The target is a peptidoglycan binding-like domain-containing protein from Bacillaceae.

Target sequence: MVSIQKTLNSRYDAGLVEDGINGPKTQTALIKALQTELNKQFNKKLVVDGEWGAKTKAAIVTLEKGAKGNLTWILQASLYTEGYNPGSLDSVFGKGTEAALEKFQKAKKITADKKAGKASFAELFAA

Starting minibinder sequence: QSPFARLSKEQKASVIYNLKNGNTRDEIYLALLQAAREANGPGDHPPVSEEQRELIEQAVKEIFQ

This is the structural model for those sequences.
């Protein structure tokens, strides 16, 4: 948890207290990180406000095994904060991320297709 | 014709956008996959064809060689 807060601070300037506590500010920072990466990689023109709104929901792109990069790190961090350990938070969508995502999908009663799309991200950021 | 030249107009624009933003090889690969998914649309077919994946892989290799 502290390493996630440190990465959010260093990569996205989140200003979190690095206390290892998964609180509302840490979750808002994860949504802001997601909005930032969707803008940077896909020109989605989102307001980086940390709100899980209709434009952010519509902007989601699907991640699957073999994906690498900051969006994959955000997925891994979000799974970890929900209690689903993907293994190393290494920004690589490998077998560990796939297995954690499948467990998450089954627990949330959504299609367990092992792909992190709109439904999976919606469940990850449900308040 | 080079792998990059064979990319769609949308894919070429995505490469330029990602390079301008300093994004990684892997992020460009995902952006090219996403453009192909959007062009192919939903349906009872693979989101990206094997031919499209091979072209995307070749184009990324060319860009970063």
């Amino acid at each position: 948890m502290v390493s996630i807060q440190k990465t959010l601070n260093s990569r996205y300037d989140a200003g979190l207290v690095e206390d290892g506590i998964n609180g509302p500010k840490t979750q808002t920072a994860l949504i802001k990180a997601l909005q930032t990466e969707l803008n940077k990689q896909f020109n989605k023109k989102l307001v980086v406000d940390g709100e899980w709104g209709a434009k952010t929901k519509a902007a989601i792109v699907t991640l699957e095994k073999g994906a690498k990069g900051n969006l994959t790190w955000i997925l891994q961090a979000s799974l970890y904060t929900e209690g689903y350990n993907p293994g190393s938070l290494d920004s690589v969508f490998g077998k560990g991320t796939e297995a954690a995502l499948e467990k998450f999908q089954k627990a949330k009663k959504i299609t367990a297709d092992k792909k992190a799309g709109k439904a999976s991200f919606a469940e990850l950021f449900a308040a | 014709q080079s792998p990059f030249a064979r990319l769609s107009k949308e894919q070429k624009a995505s490469v330029i956008y990602n390079l301008k933003n300093g994004n990684t090889r892997d992020e460009i690969y995902l952006a090219l996959l996403q453009a192909a998914r959007e062009a192919n649309g939903p349906g009872d077919h693979p989101p990206v064809s094997e031919e499209q994946r091979e072209l995307i892989e070749q184009a990324v290799k060319e860009i970063f060689q």

All structures and binding outcomes here are computational predictions, and none has been measured.

Should I expect R37K to boost binding? In the starting design, which is the first template, R37 on binder helix 2 forms a salt bridge with target E64 and a hydrogen bond to the backbone of target T62.

No, expect a steep decline in predicted binding. The candidate cannot be placed reliably on the target. Lysine keeps the positive charge, so the likely need is for arginine's longer reach and branched guanidinium group, which can engage a carboxylate and a backbone together.

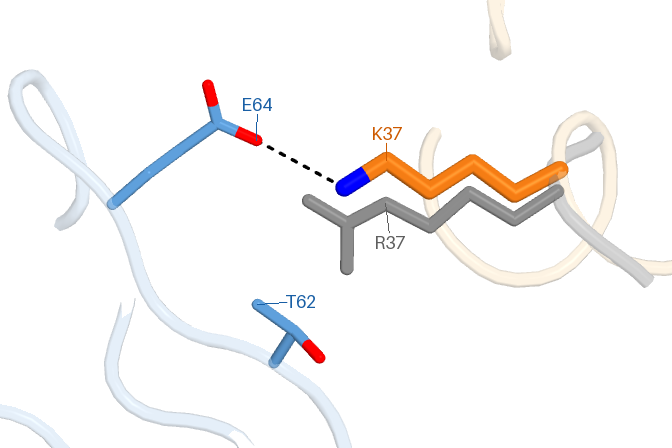
R37K beside target T62 and E64, with the old side chain in gray, the new one in orange and target residues in blue. These views use one predicted model apiece and draw its polar contacts as dashes; only those that persist from model to model count as bonds in the text.

Is binding impaired by L30H? The template's L30, on helix 2, rests against target F42 and L63.

Yes, it is predicted to be badly impaired. No convincing bound arrangement emerges. A polar imidazole ring is probably a poor replacement for leucine against these hydrophobic side chains.

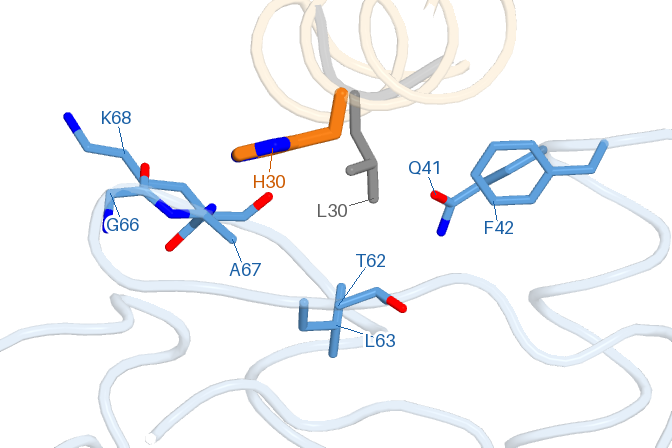
L30H overlaid on the template's pose, near target F42 and L63.

True or false: D26Y would cost the binder some of its binding to the target. Binder D26, on helix 2, lies against target K68.

True, a large loss is predicted. The candidate finds no dependable position on the target. Tyrosine may be too bulky here, or a negative charge near the lysine may matter.

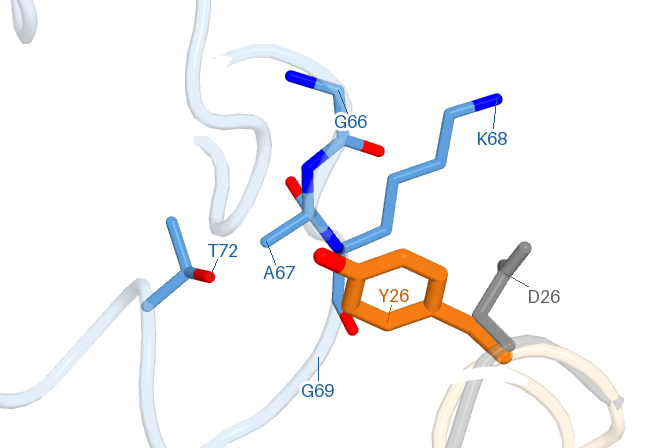
D26Y overlaid on the template's pose, near target A67, K68 and G69.

Does the R37M variant weaken or strengthen the binder's association with the target? This substitution replaces the helix 2 arginine that links target E64 and the T62 backbone.

It greatly weakens the modelled association, leaving the binder's placement uncertain. Methionine is long and flexible but can neither form the salt bridge nor donate the hydrogen bond. Taken with R37K, this suggests that neither length nor charge alone can stand in for arginine.

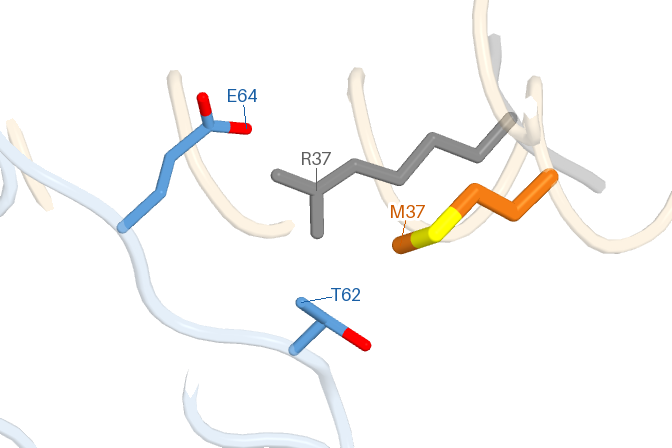
R37M beside target T62 and E64.

Should I expect N23D+Q34R to improve binding? Binder N23, in the loop after helix 1, touches target K40 and hydrogen-bonds to its backbone. Binder Q34, on helix 2, lies against target F42 and V61.

No, expect much weaker binding, with no trustworthy complex predicted. Aspartate lacks asparagine's hydrogen bond donor, and arginine brings bulk and charge to a hydrophobic patch. Either substitution could be responsible.

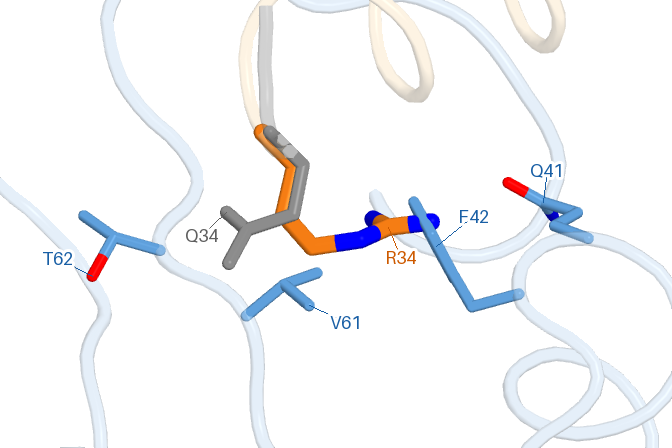
Q34R overlaid on the template's pose, near target F42, V61 and T62.

Is binding impaired by Y17F+L30Q? Binder Y17, on helix 1, hydrogen-bonds to the backbone of target N39 and leans on Q41 and N43. Binder L30 covers target F42 and L63.

Yes, predicted binding suffers severely, and the starting design remains the template. The candidate has no well-defined docking position. A polar residue at binder position 30 is a plausible cause, given L30H, but this pair cannot separate that from the loss of the tyrosine hydroxyl.

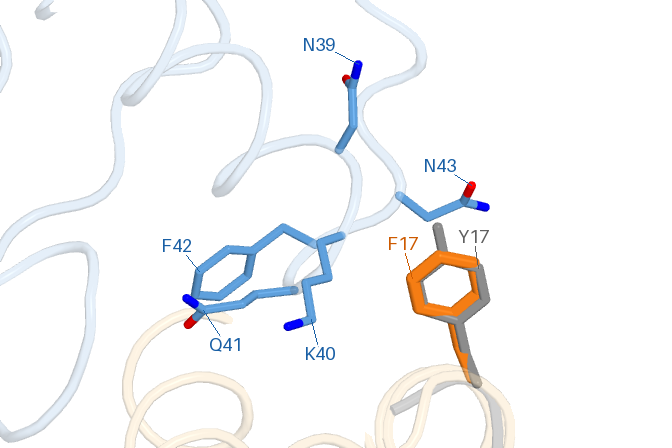
Y17F beside the target stretch from N39 to N43.

True or false: P47E would cost the binder some of its binding. Binder P47 sits in the loop between helices 2 and 3 and makes no consistent contact with the target.

False; it gains a great deal of predicted binding, and this candidate becomes the template. E47 forms a salt bridge with target K115. Elsewhere, binder Q34 gains a hydrogen bond to the target's T62 backbone, while binder D44 bonds through its own backbone to T62 and touches target G117. The new charge pair probably anchors the loop, and removing proline may also help it settle against the target.

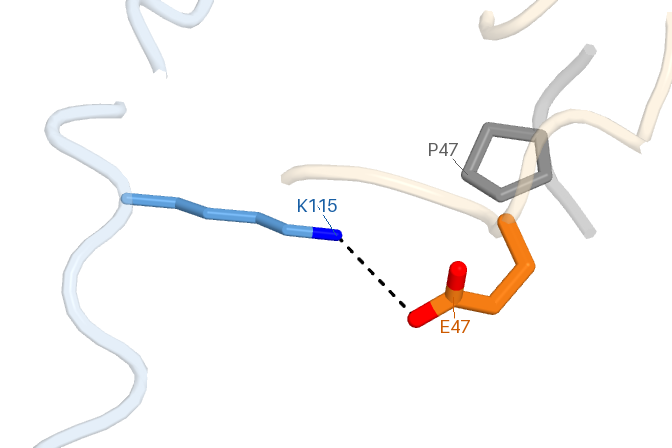
P47E beside target K115.

Does the Q34N variant weaken or strengthen the association? In the new template, Q34 touches target F42 and V61 and hydrogen-bonds to the T62 backbone.

It weakens the predicted association. N34 keeps the V61 contact and the hydrogen bond but no longer meets F42. Asparagine carries the same amide on a chain one carbon shorter, so lost reach is the likely reason.

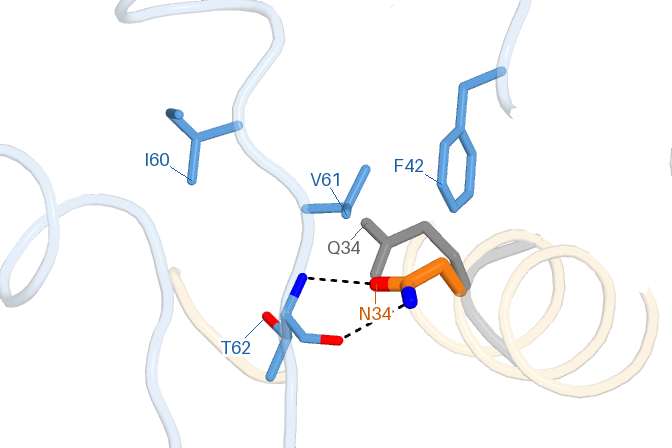
Q34N among target F42, I60, V61 and T62.

Should I expect Q34Y+R53H to boost binding? Binder Q34 spans target F42, V61 and the T62 backbone. Binder R53, on helix 3, forms a salt bridge with target E64 and lies near the like-charged target K115.

No, a sharp decline is predicted. Y34 still meets F42 and V61 and now touches and hydrogen-bonds to target K44, but gives up the T62 bond. H53 makes no lasting contact. Binder L30 picks up target V61, while binder D44 loses a bond to the target's A119 backbone and binder H45 stops resting on target D113. The lost polar links probably outweigh the gains, though the blame cannot be assigned to either substitution.

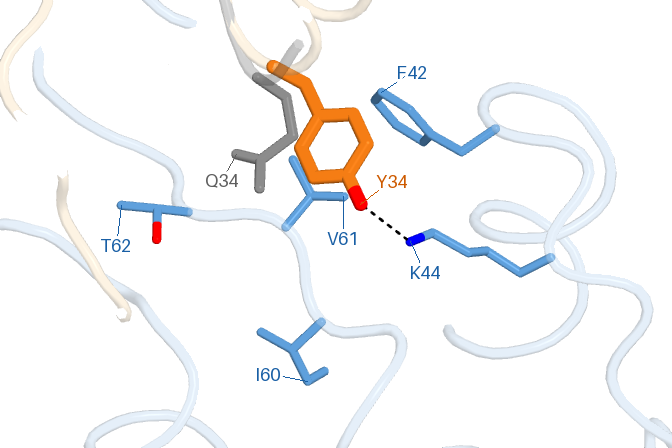
Q34Y among target F42, K44, V61 and T62.

Is binding impaired by L30Y+H45D? Binder L30 sits against target F42 and L63. Binder H45, in the same loop as E47, touches target T62, D113 and K115 and hydrogen-bonds to D113.

Yes, heavily, according to the prediction. No reliable binding mode is found. Tyrosine may overfill the leucine's space, and aspartate would put a negative charge beside target D113. Either could account for the loss.

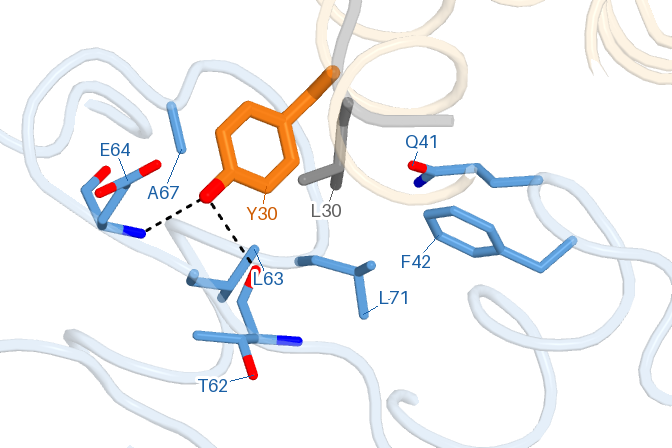
L30Y near target F42, L63 and L71.

True or false: Y17F alone would cost the binder some of its binding. The template's Y17 hydrogen-bonds to the target's N39 backbone and rests on Q41 and N43.

False; predicted binding is retained at about the same level, and the template stays as it is. F17 loses the hydrogen bond but lies against target K40, Q41 and N43. The ring seems to matter more than the hydroxyl, which points toward L30Q as the trouble in the earlier Y17F+L30Q candidate.

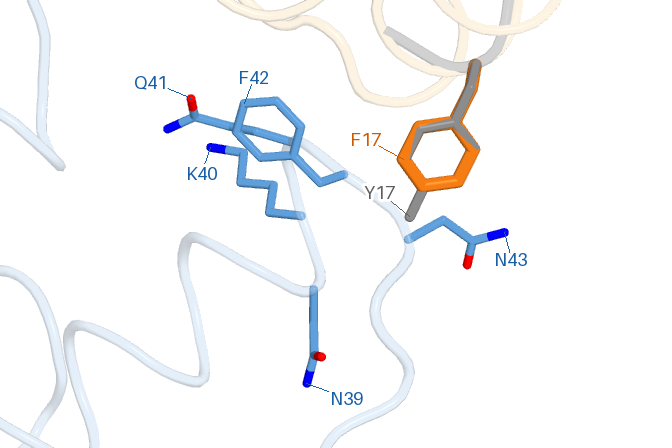
Y17F beside target N39, K40, Q41 and N43.

Does the Y17F+H45N variant weaken or strengthen the association? Binder Y17 meets target N39, Q41 and N43, while binder H45 touches target T62, D113 and K115, with a hydrogen bond to D113.

It strengthens the modelled association, and both substitutions join P47E in the template. F17 lies along target K40 through N43. N45 hydrogen-bonds to target T62, D113 and the K115 backbone. Its neighbor D44 trades packing against target K118 for A119 and comes near the like-charged D113. Since Y17F alone changes little, the gain probably comes from H45N, whose compact amide appears to suit these polar partners better than a ring does.

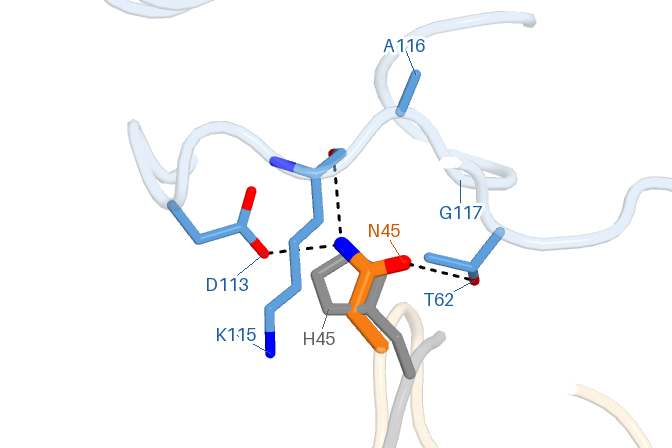
H45N among target T62, D113 and K115.

Should I expect F17Y to boost binding now? The template's F17 lies along target K40, Q41, F42 and N43.

No, expect essentially no change in predicted binding, so the template keeps F17. Y17 hydrogen-bonds to the backbones of target N39 and K40 and touches Q41 and N43, while binder N18 and N21 lose their bonds to the target backbone at Q41 and K40. These changes may offset each other. That either ring serves also supports N45 as the source of the preceding gain.

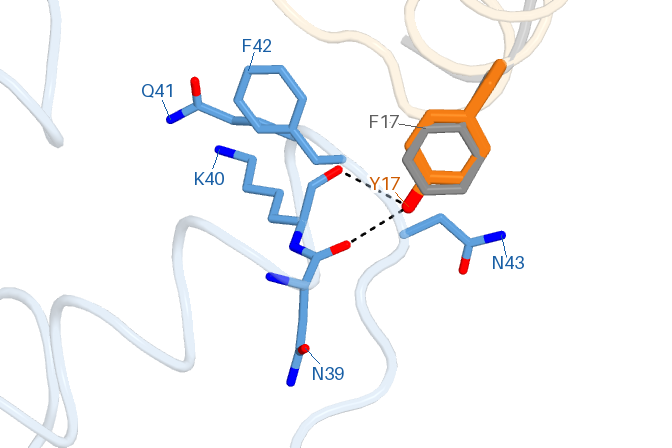
F17Y beside the target stretch from N39 to N43.

Is binding impaired by D26T+D44A? Binder D26 touches target K68. Binder D44, in the loop, hydrogen-bonds to the backbones of target K118 and A119 and rests on A119, despite the nearby negative charge of target D113.

Yes, the predicted impairment is large. T26 keeps the K68 contact and adds a hydrogen bond to its backbone, whereas A44 only grazes target T62. The lost loop contacts make D44A the likelier cause, although neither substitution is tested alone.

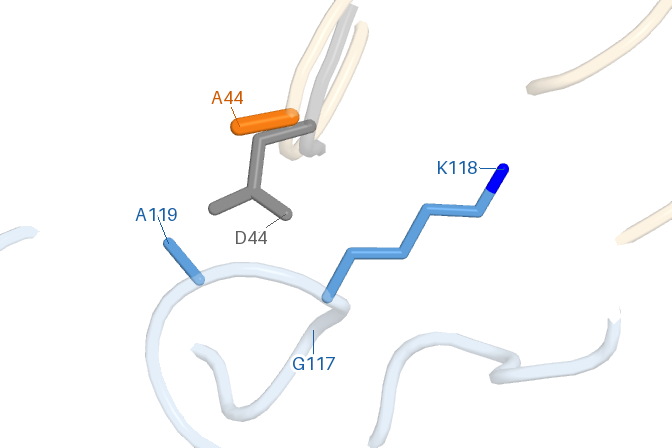
D44A beside target G117, K118 and A119.

True or false: N23W+E38W would cost the binder some of its binding. Binder N23 touches target K40 and bonds to its backbone, while binder E38, on helix 2, just brushes target K44.

True, much of the predicted binding is lost. The candidate settles into no clear position on the target. Tryptophan at binder position 23 may disrupt the backbone bond, and either large ring could crowd the interface, but their effects cannot be separated.

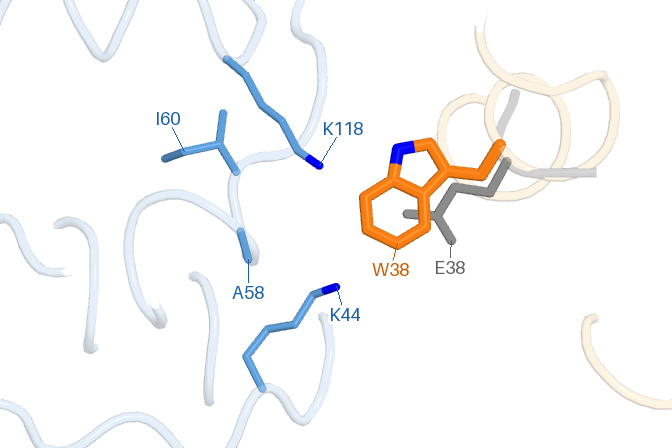
E38W overlaid on the template's pose, near target K44, A58, I60 and K118.

Does the F17E variant weaken or strengthen the association? The template's F17 lays its ring against target K40 through N43.

It weakens the predicted association, and the template is kept. E17 makes no sustained contact, and binder N18, N21 and N23 all lose their hydrogen bonds to the target backbone. F17Y loses the N18 and N21 bonds at little cost, so the missing ring contact, perhaps with the N23 bond, is the more likely explanation.

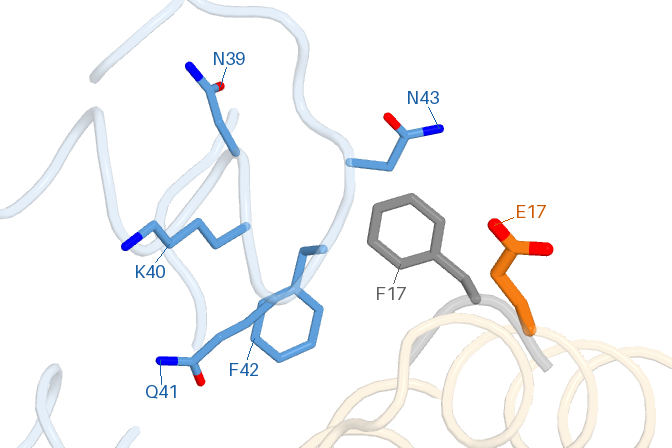
F17E beside target K40, Q41, F42 and N43.

The best design overall carries Y17F+H45N+P47E and is predicted to bind far better than the starting design, with a confidently modelled interface.

Final sequence: QSPFARLSKEQKASVIFNLKNGNTRDEIYLALLQAAREANGPGDNPEVSEEQRELIEQAVKEIFQ

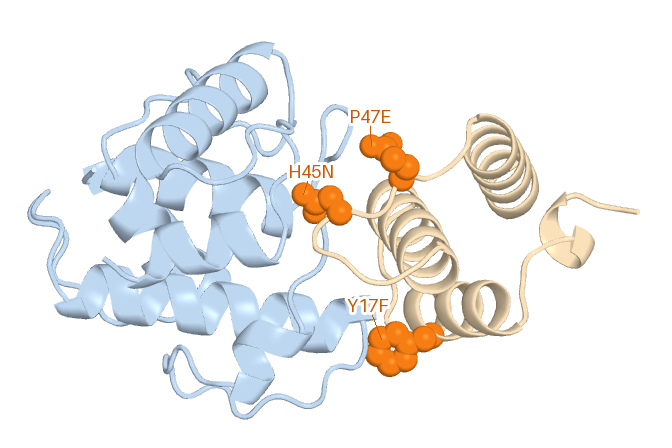
The whole final complex, with the target in pale blue, the binder in pale orange and the side chains changed by Y17F+H45N+P47E as orange spheres.

Against this target, the predictions favor a binder whose helix 2 covers the hydrophobic patch of target F42, V61 and L63. Binder position 30 does best with leucine, and position 34 with glutamine, which reaches both F42 and the T62 backbone. Position 37 calls for arginine to link target T62 and E64, and binder R53 also pairs with E64. On helix 1, position 17 favors an aromatic ring, either phenylalanine or tyrosine, against target Q41 and N43.

The predicted gains appear to come from the binder loop between helices 2 and 3. It favors glutamate at position 47 opposite target K115, and asparagine at 45 to hydrogen-bond with target T62, D113 and K115, alongside binder D44 at the target's K118 and A119 backbone.

In the binder, the predictions argue against lysine or methionine at 37, histidine at 30, tyrosine in place of D26, a shorter amide at 34 and glutamate at 17. Replacements of binder N23, E38, D44 and R53 fare poorly but appear only in paired substitutions, so keeping those residues is prudent, though the evidence for each is less direct.